The target is phosphoribosylpyrophosphate synthetase from Salibacter, possibly a single domain of it.

Target sequence: MSNNQYNTLVEAIKELNNRGYKDELKIYDDLTVEDNNTRINSDDLQIDEHHRFEGMTNPADMSVLYAISKQNKKLGVVVDTYNPKEETAVSKLIQKLEEK

Starting antibody Fv, numbered sequentially along each chain: VH: QVQLVQSGGGVVQPGRSLKLSCLASGYTYRILTENWVKQRPGRGLEWIGRIELRDDTIHYNQDFKDRFTISRDKSKNTLYLQMNSLRPEDTAVYYCARGLDGAILDWGQGTLVTVSS VL: DIQMTQSPSTLSASVGDRVTITCKASENIYRALSWYQQKPGKAPKLLIYGAKYLDTGVPSRFSGSGSGTDFTLTISSLQPDDFATYYCGQDYSNTVTFGQGTKVEVK

Structure prediction before any mutation:
């Protein structure tokens, strides 16, 4: 689900926090996510919204912010910064969640 | 509002050392940077350096690199500035500040350091 | 390092005046330019980031424009609360630099 409701990454981070996405989620290589010292399997996660931004330092640098929930409970955000040199745990998680 | 609380300032003699602290509260995202900025009386703002929270990479203004060290304790969510071989021109207010995407978003209250014989 | 040249250094103005402050970067910083307000004894406060975006709670009389090397802060109708010192700052790469500041004072 794409919302693209925010003009900047700064605005989005602040507004999503106020809307209940309180943390930046830590993603592990096994594609589990940590929330309050509890590991959550990616099968239980969903993307509620995503927002795309051009970098202020270089318009070609793109960031995507994903708001993540577990079964209607808001958890936090994941930030994916474009890096053509490597596939990260973040990008793998997002790809898996988008395929659902 | 204020999410950065500073401590550790004071009056010290030239040649001595001092360590400043900056405690972050509220949300702490790994995409943020944490910065130190100096402001001498009657002078403007001068960036000292920062740490990138994502990977702990540290960048310095070359004017400060040989005497000042930035470090962070993740368990305490606290940023530090170690200042060595202090000189009278180091007399200033020192701010910690958080950055994101080409901007400094918020600032601590400032810590006064006075270097005087 | 990228040098930021801010002008004027001091500006005398009255309530209601339109105030314009300029900032020039020594090389292209794209949109990585912010404006800060500072009052005596207080920390700087973010007004504008990304050259033109107002931070939350900043009055709409403040506006920013520009990209690349030339940037402008405008206060459309100066208010008593706006007498302060203003700084531009760039964070384009691995270093941050600030302009020398503009003191806006009562005429």
């Amino acid at each position: 689900m794409s919302n693209n409701q925010y003009n900047t990454l700064v605005e989005a981070i602040k507004e999503l926090n106020n809307r209940g996405y309180k943390d930046e989620l830590k993603i592990y290589d096994d594609l589990t996510v940590e929330d309050n010292n509890t590991r959550i399997n990616s099968d239980d996660l969903q993307i509620d919204e995503h927002h795309r931004f051009e970098g202020m330092t270089n318009p070609a640098d793109m960031s995507v912010l994903y708001a993540i929930s577990k079964q209607n409970k808001k958890l936090g955000v994941v930030v994916d910064t474009y890096n053509p040199k490597e596939e990260t745990a973040v990008s793998k998680l997002i790809q898996k969640l988008e395929e659902k | 509002q204020v999410q950065l609380v500073q401590s550790g300032g004071g009056v010290v003699q030239p040649g001595r050392s001092l360590k400043l602290s900056c405690l972050a509260s509220g949300y702490t995202y790994r995409i943020l940077t944490e910065n130190w900025v100096k402001q001498r009386p009657g002078r403007g703002l001068e960036w000292i350096g920062r740490i990138e929270l994502r990977d702990d990479t540290i960048h310095y203004n070359q004017d400060f690199k040989d005497r000042f060290t930035i470090s962070r304790d993740k368990s305490k969510n606290t940023l530090y500035l170690q200042m060595n071989s202090l000189r009278p021109e180091d007399t200033a207010v020192y701010y910690c500040a958080r950055g994101l995407d080409g901007a400094i978003l918020d600032w601590g209250q400032g810590t006064l350091v006075t270097v005087s014989s | 390092d990228i040098q930021m040249t801010q002008s004027p250094s001091t500006l005398s103005a009255s309530v209601g005046d339109r105030v314009t402050i300029t900032c020039k970067a020594s090389e292209n910083i794209y949109r990585a330019l912010s404006w800060y307000q500072q009052k005596p004894g207080k920390a700087p406060k973010l007004l504008i980031y990304g050259a033109k975006y107002l931070d939350t709670g900043v009055p709409s009389r403040f506006s920013g424009s520009g990209s690349g090397t030339d940037f402008t802060l405008t206060i459309s109708s100066l208010q008593p609360d706006d007498f302060a010192t203003y700084y531009c700052g760039q964070d384009y790469s691995n270093t941050v630099t600030f302009g020398q500041g503009t003191k806006v004072e009562v005429k």

The structures and binding effects described here may be plausible, but all are computed and none is measured.

The first candidate has arginine in place of VH Tyr27, a CDR-H1 residue that rests against the target's helical Asn17. Predicted binding is greatly reduced, and the starting design remains the parent. The complex cannot be modelled with confidence, so the arginine's contacts are unknown. A flexible, charged chain is probably a poor substitute for the flat packing surface of a ring.

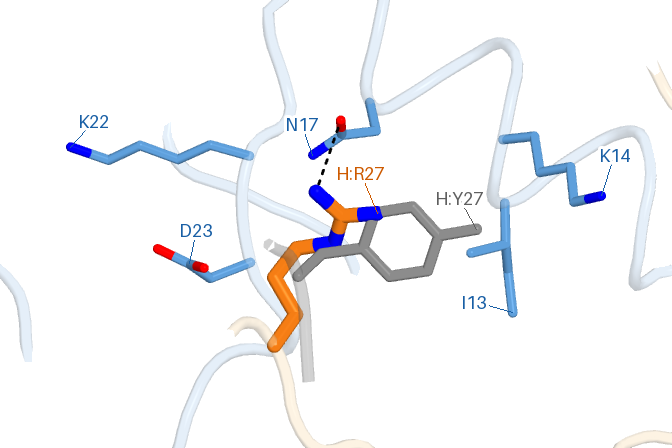
Arginine (orange) in place of VH Tyr27 (gray), with target Ile13, Lys14, Asn17, Lys22 and Asp23 in blue. Here and below, any dashes link polar atoms that lie close in one sampled model; the description keeps to bonds found in a majority of the models.

Two residues along, arginine goes in place of VH Tyr29, which lies against target Ile13, Asp23 and Glu24 and hydrogen bonds to Asn17. The mutation is computed to be strongly unfavorable. No reliable binding arrangement emerges. Although the neighboring acids might seem to invite a positive charge, any attraction apparently fails to make up for a ring that covers nonpolar surface.

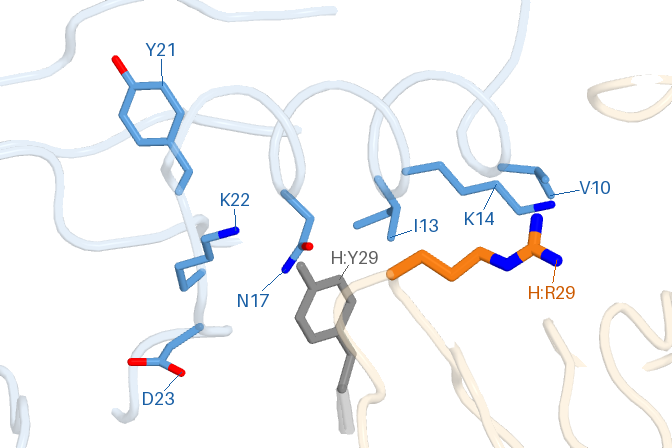
Arginine in place of VH Tyr29, overlaid on the parent's pose, with target Val10, Ile13, Lys14, Asn17 and Asp23.

Asparagine in place of VH Tyr27 exchanges the ring beside target Asn17 for a small, neutral amide. Predicted binding is reduced. The asparagine hydrogen bonds to the backbone of target Lys22 and sits against both that residue and Asp23. These contacts with the target's loop may repay part of what is lost with the ring.

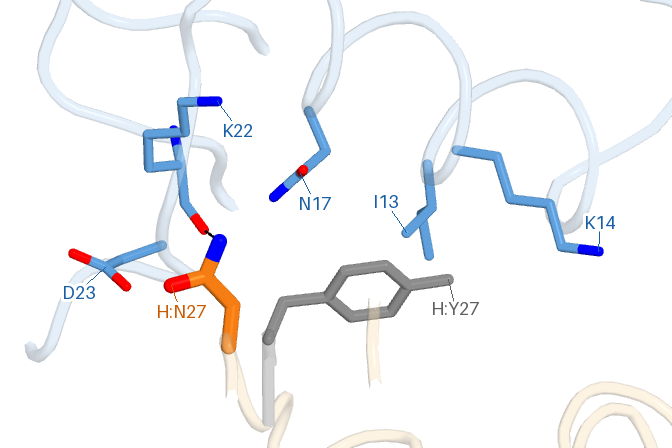
Asparagine in place of VH Tyr27, near target Asn17, Lys22 and Asp23.

Glycine in place of VH Tyr29 removes the whole side chain that meets target Ile13, Asn17, Asp23 and Glu24. This is computed to be unfavorable, though less so than arginine. The glycine only grazes target Glu24. Lost packing and the missing hydrogen bond are the likely costs, and an empty space here may be easier to tolerate than a charge.

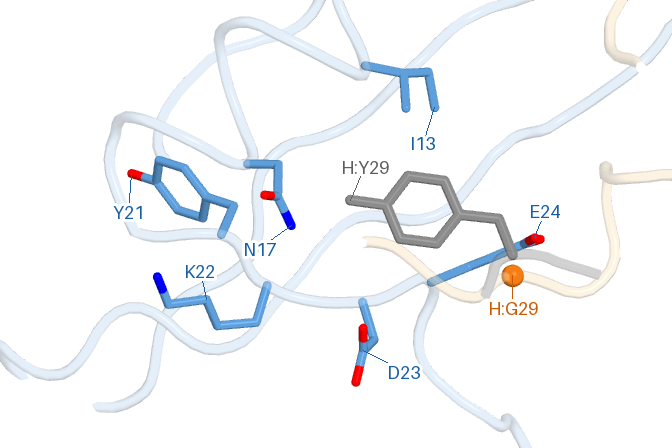
Glycine in place of VH Tyr29, with target Ile13, Asn17, Asp23 and Glu24.

The next candidate carries tyrosine in place of VH Ile31. This CDR-H1 isoleucine contacts target Ile13 and Val79 and has a backbone hydrogen bond with Glu24. Relative to the parent, predicted binding is reduced. The tyrosine gives up those contacts and leans on target Thr81 instead, suggesting that the hydrophobic spot fits a compact, branched side chain better than a long aromatic one.

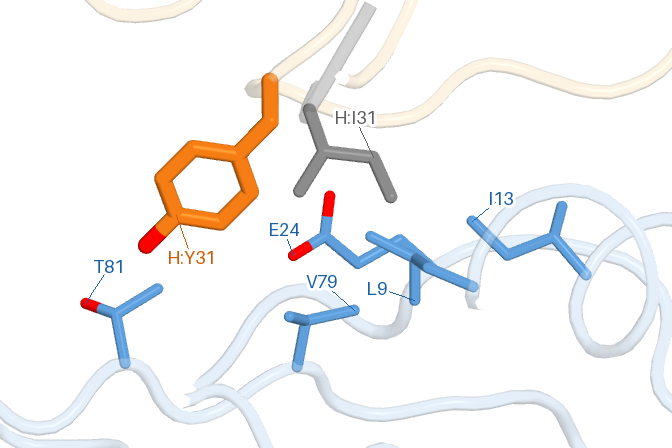
Tyrosine in place of VH Ile31, among target Leu9, Ile13, Glu24, Val79 and Thr81.

With aspartate in place of VH Tyr27, a short acid replaces the ring that touches target Asn17. Predicted binding is sharply reduced. The antibody has no dependable placement on the target. Since the similarly sized asparagine costs less, the charge is a plausible extra burden, perhaps through repulsion from target Asp23.

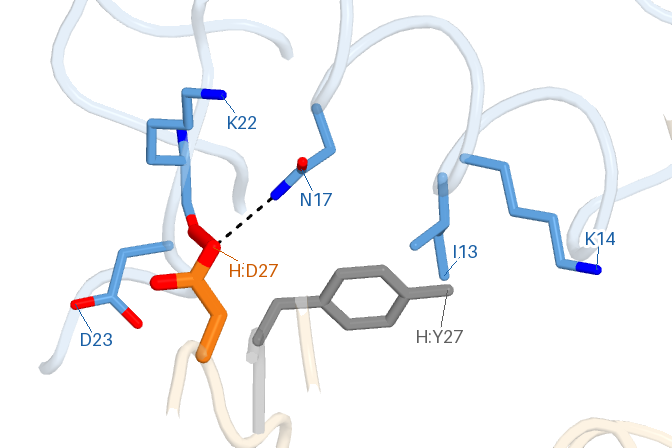
Aspartate in place of VH Tyr27, with target Ile13, Lys14, Asn17, Lys22 and Asp23.

In CDR-L2, threonine goes in place of VL Asp55, whose carboxylate forms a salt bridge with Lys14 on the target's helix. The change is computed to be highly unfavorable. The modelled complex is too uncertain to assign new contacts. Neutral threonine cannot supply the ion pair, which probably helps hold VL against the helix.

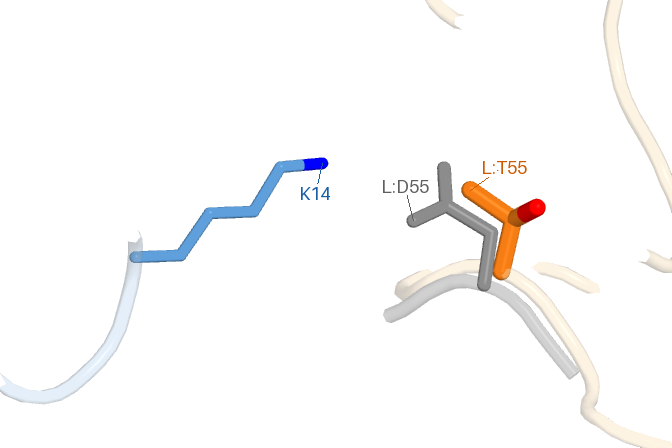
Threonine in place of VL Asp55, beside target Lys14.

Another candidate puts aspartate in place of VH Tyr29, the ring that contacts target Ile13, Asp23 and Glu24 and hydrogen bonds to Asn17. Predicted binding is reduced by a wide margin. No trustworthy pose is found. A carboxylate would cover the isoleucine poorly and could repel both acids. Charges of either sign thus fare worse than glycine, consistent with a cost for shielding them from water.

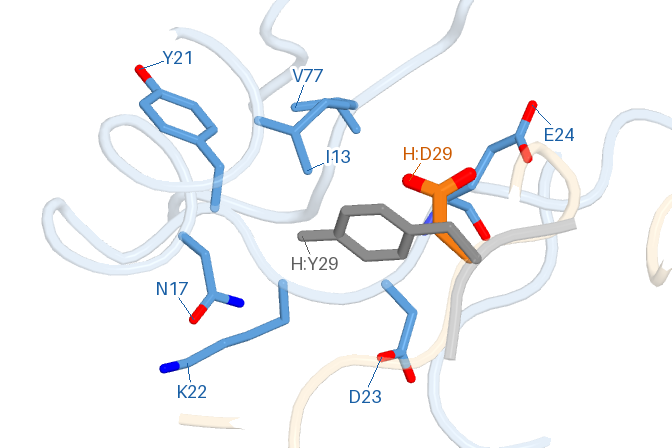
Aspartate in place of VH Tyr29, with target Ile13, Asn17, Asp23, Glu24 and Val77.

Arginine in place of VH Ile31 brings a long, basic side chain to the position that touches target Ile13 and Val79. The result is computed to be unfavorable, so the starting design is still the parent. The arginine hydrogen bonds to target Ser63 and lies along Thr81. Like tyrosine, it leaves the original hydrophobic partners, and the new polar contact seems insufficient compensation.

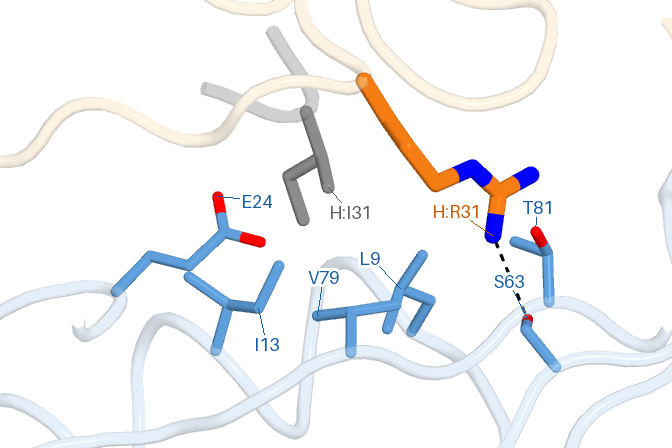
Arginine in place of VH Ile31, with target Ile13, Ser63, Val79 and Thr81.

In CDR-H2, lysine goes in place of VH Arg54, which makes a salt bridge with target Glu24. Predicted binding is improved, and this candidate becomes the parent. The lysine has no persistent contact with the target, and VL Tyr53 also loses its contact with target Met56. These changes do not explain the gain, but they suggest that this salt bridge is dispensable. Such a pair can contribute little once the cost of desolvating and ordering its side chains is paid.

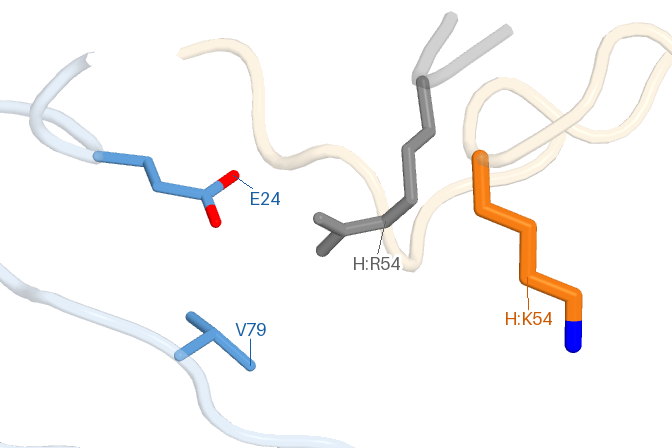
Lysine in place of VH Arg54, with target Glu24 and Val79.

Phenylalanine in place of VL Gly50 adds a ring to CDR-L2, where the glycine only brushes target Met56. Against the new parent, predicted binding is reduced. The ring does settle against target Thr8 and Met56, so the contacts alone do not account for the loss. Its bulk may crowd the interface, or the loop may need the backbone freedom of glycine.

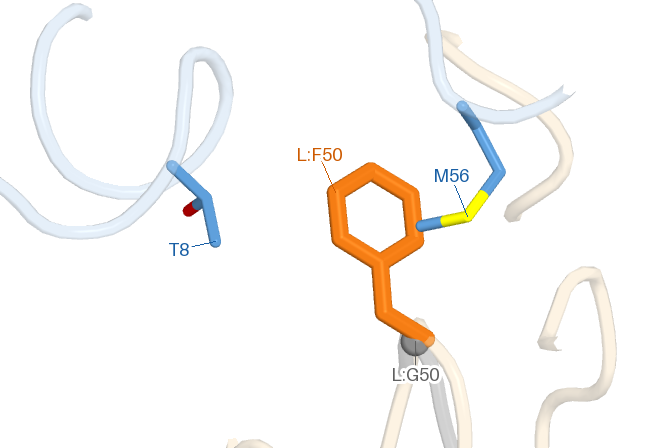
Phenylalanine in place of VL Gly50, near target Thr8 and Met56.

Asparagine is then tried in place of VH Asp101, a CDR-H3 residue that rests on target Met56 and hydrogen bonds to its backbone. The mutation is computed to be very unfavorable. The asparagine loses the hydrogen bond and keeps only a marginal contact with that methionine. The two side chains have nearly the same shape, so the likely difference is that a carboxylate accepts a hydrogen bond from a backbone NH more strongly than an amide does.

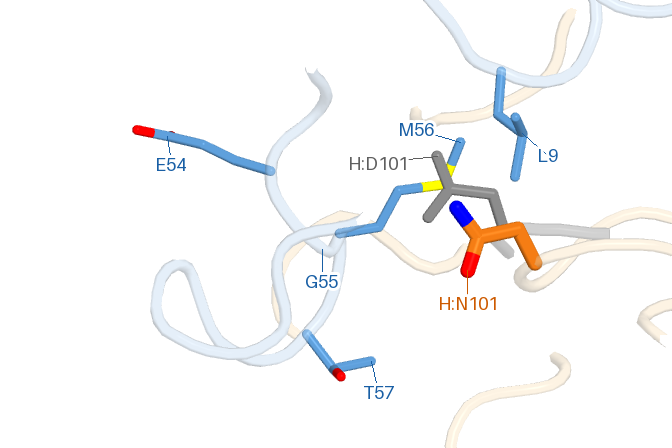
Asparagine in place of VH Asp101, with target Leu9, Glu54, Gly55, Met56 and Thr57.

Next door, asparagine goes in place of VH Leu100, which nestles against Leu9 and Val10 of the target's helix. Predicted binding is much reduced. The bound geometry is left uncertain. An amide is probably ill suited to these aliphatic partners, which offer no hydrogen bonds to replace those it makes with water.

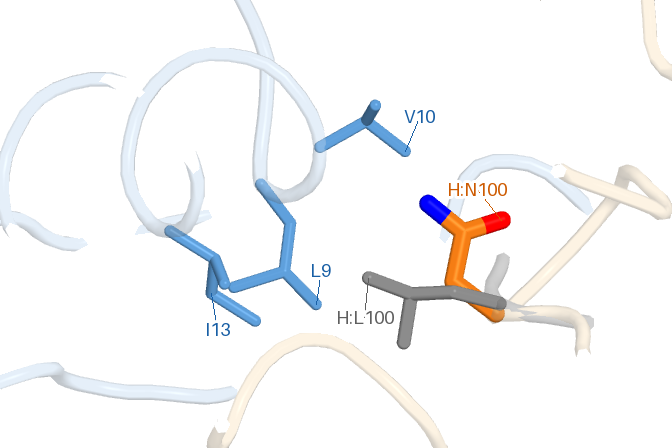
Asparagine in place of VH Leu100, overlaid on the parent's pose, with target Leu9, Val10 and Ile13.

Glutamate in place of VH Lys54 reverses the charge of a residue that has no lasting target contact in the parent. This is computed to be favorable, and the glutamate is carried forward. It makes only glancing contact with target Thr81 and Asn83, too little to explain the result. An indirect effect on local charge balance or on how the loops sit is possible.

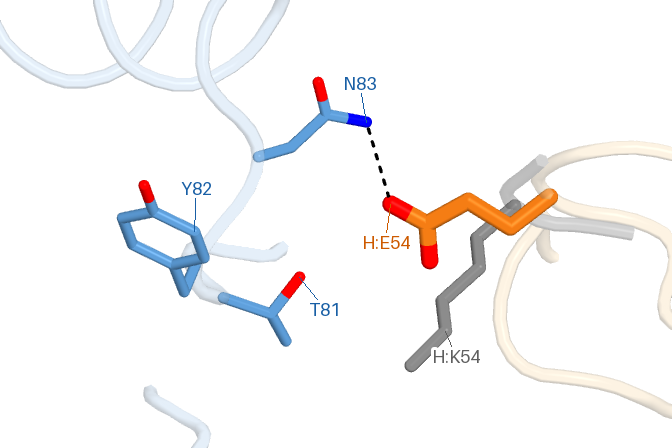
Glutamate in place of VH Lys54, with target Thr81, Tyr82 and Asn83.

Alanine in place of VH Tyr27 trims the side chain to a methyl group. In the current parent, the tyrosine lies across target Ile13, Asn17 and Asp23. Predicted binding is heavily reduced, and the parent is kept. The alanine scarcely reaches target Asn17, Lys22 and Asp23, while VH Tyr29 loses its contact with target Val79. Basic, acidic, amide and small replacements all fall short, suggesting that the ring both supplies packing and helps seat CDR-H1.

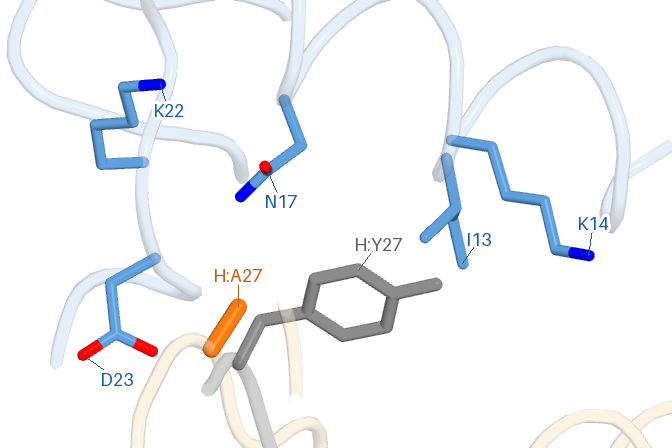
Alanine in place of VH Tyr27, with target Ile13, Lys14, Asn17, Lys22 and Asp23.

The best design overall differs from the start only by glutamate in place of VH Arg54, reached by way of lysine. Its predicted binding is greatly improved over the start, and its interface is modelled with confidence.

Final sequence: VH: QVQLVQSGGGVVQPGRSLKLSCLASGYTYRILTENWVKQRPGRGLEWIGRIELEDDTIHYNQDFKDRFTISRDKSKNTLYLQMNSLRPEDTAVYYCARGLDGAILDWGQGTLVTVSS VL: DIQMTQSPSTLSASVGDRVTITCKASENIYRALSWYQQKPGKAPKLLIYGAKYLDTGVPSRFSGSGSGTDFTLTISSLQPDDFATYYCGQDYSNTVTFGQGTKVEVK

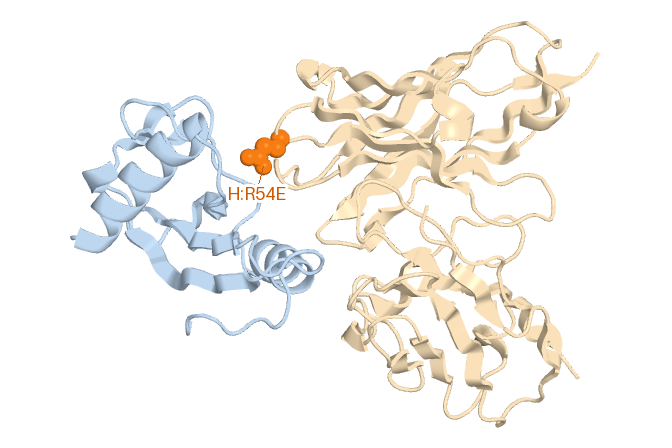
The whole final complex, with the target pale blue, the binder pale orange and glutamate in place of VH Arg54 as orange spheres.

The predictions favor a binder that covers the target's nonpolar helix and strand surface with well-fitted hydrophobic side chains. In CDR-H1, that means the ring of VH Tyr27 over target Ile13, Asn17 and Asp23, the ring of VH Tyr29 against target Ile13, Glu24, Val77 and Val79, and compact VH Ile31 on target Leu9 and Val79. In CDR-H3, aliphatic VH Leu100 covers target Leu9 and Val10. VH Leu105 and VL Tyr49, Tyr53 and Tyr92 add further packing, though their importance is untested.

Among polar contacts, the predictions favor carboxylates at VH Asp101, for the backbone of target Met56, and at VL Asp55, for target Lys14. At VH position 54, glutamate does best of the residues tried despite minimal contact, and in the final model target Glu24 pairs with VH Arg30 instead. The changes to avoid are shrinking or charging the two CDR-H1 tyrosines, enlarging VH Ile31, adding a bulky ring at VL Gly50, making VH Leu100 polar, and neutralizing either anchoring aspartate.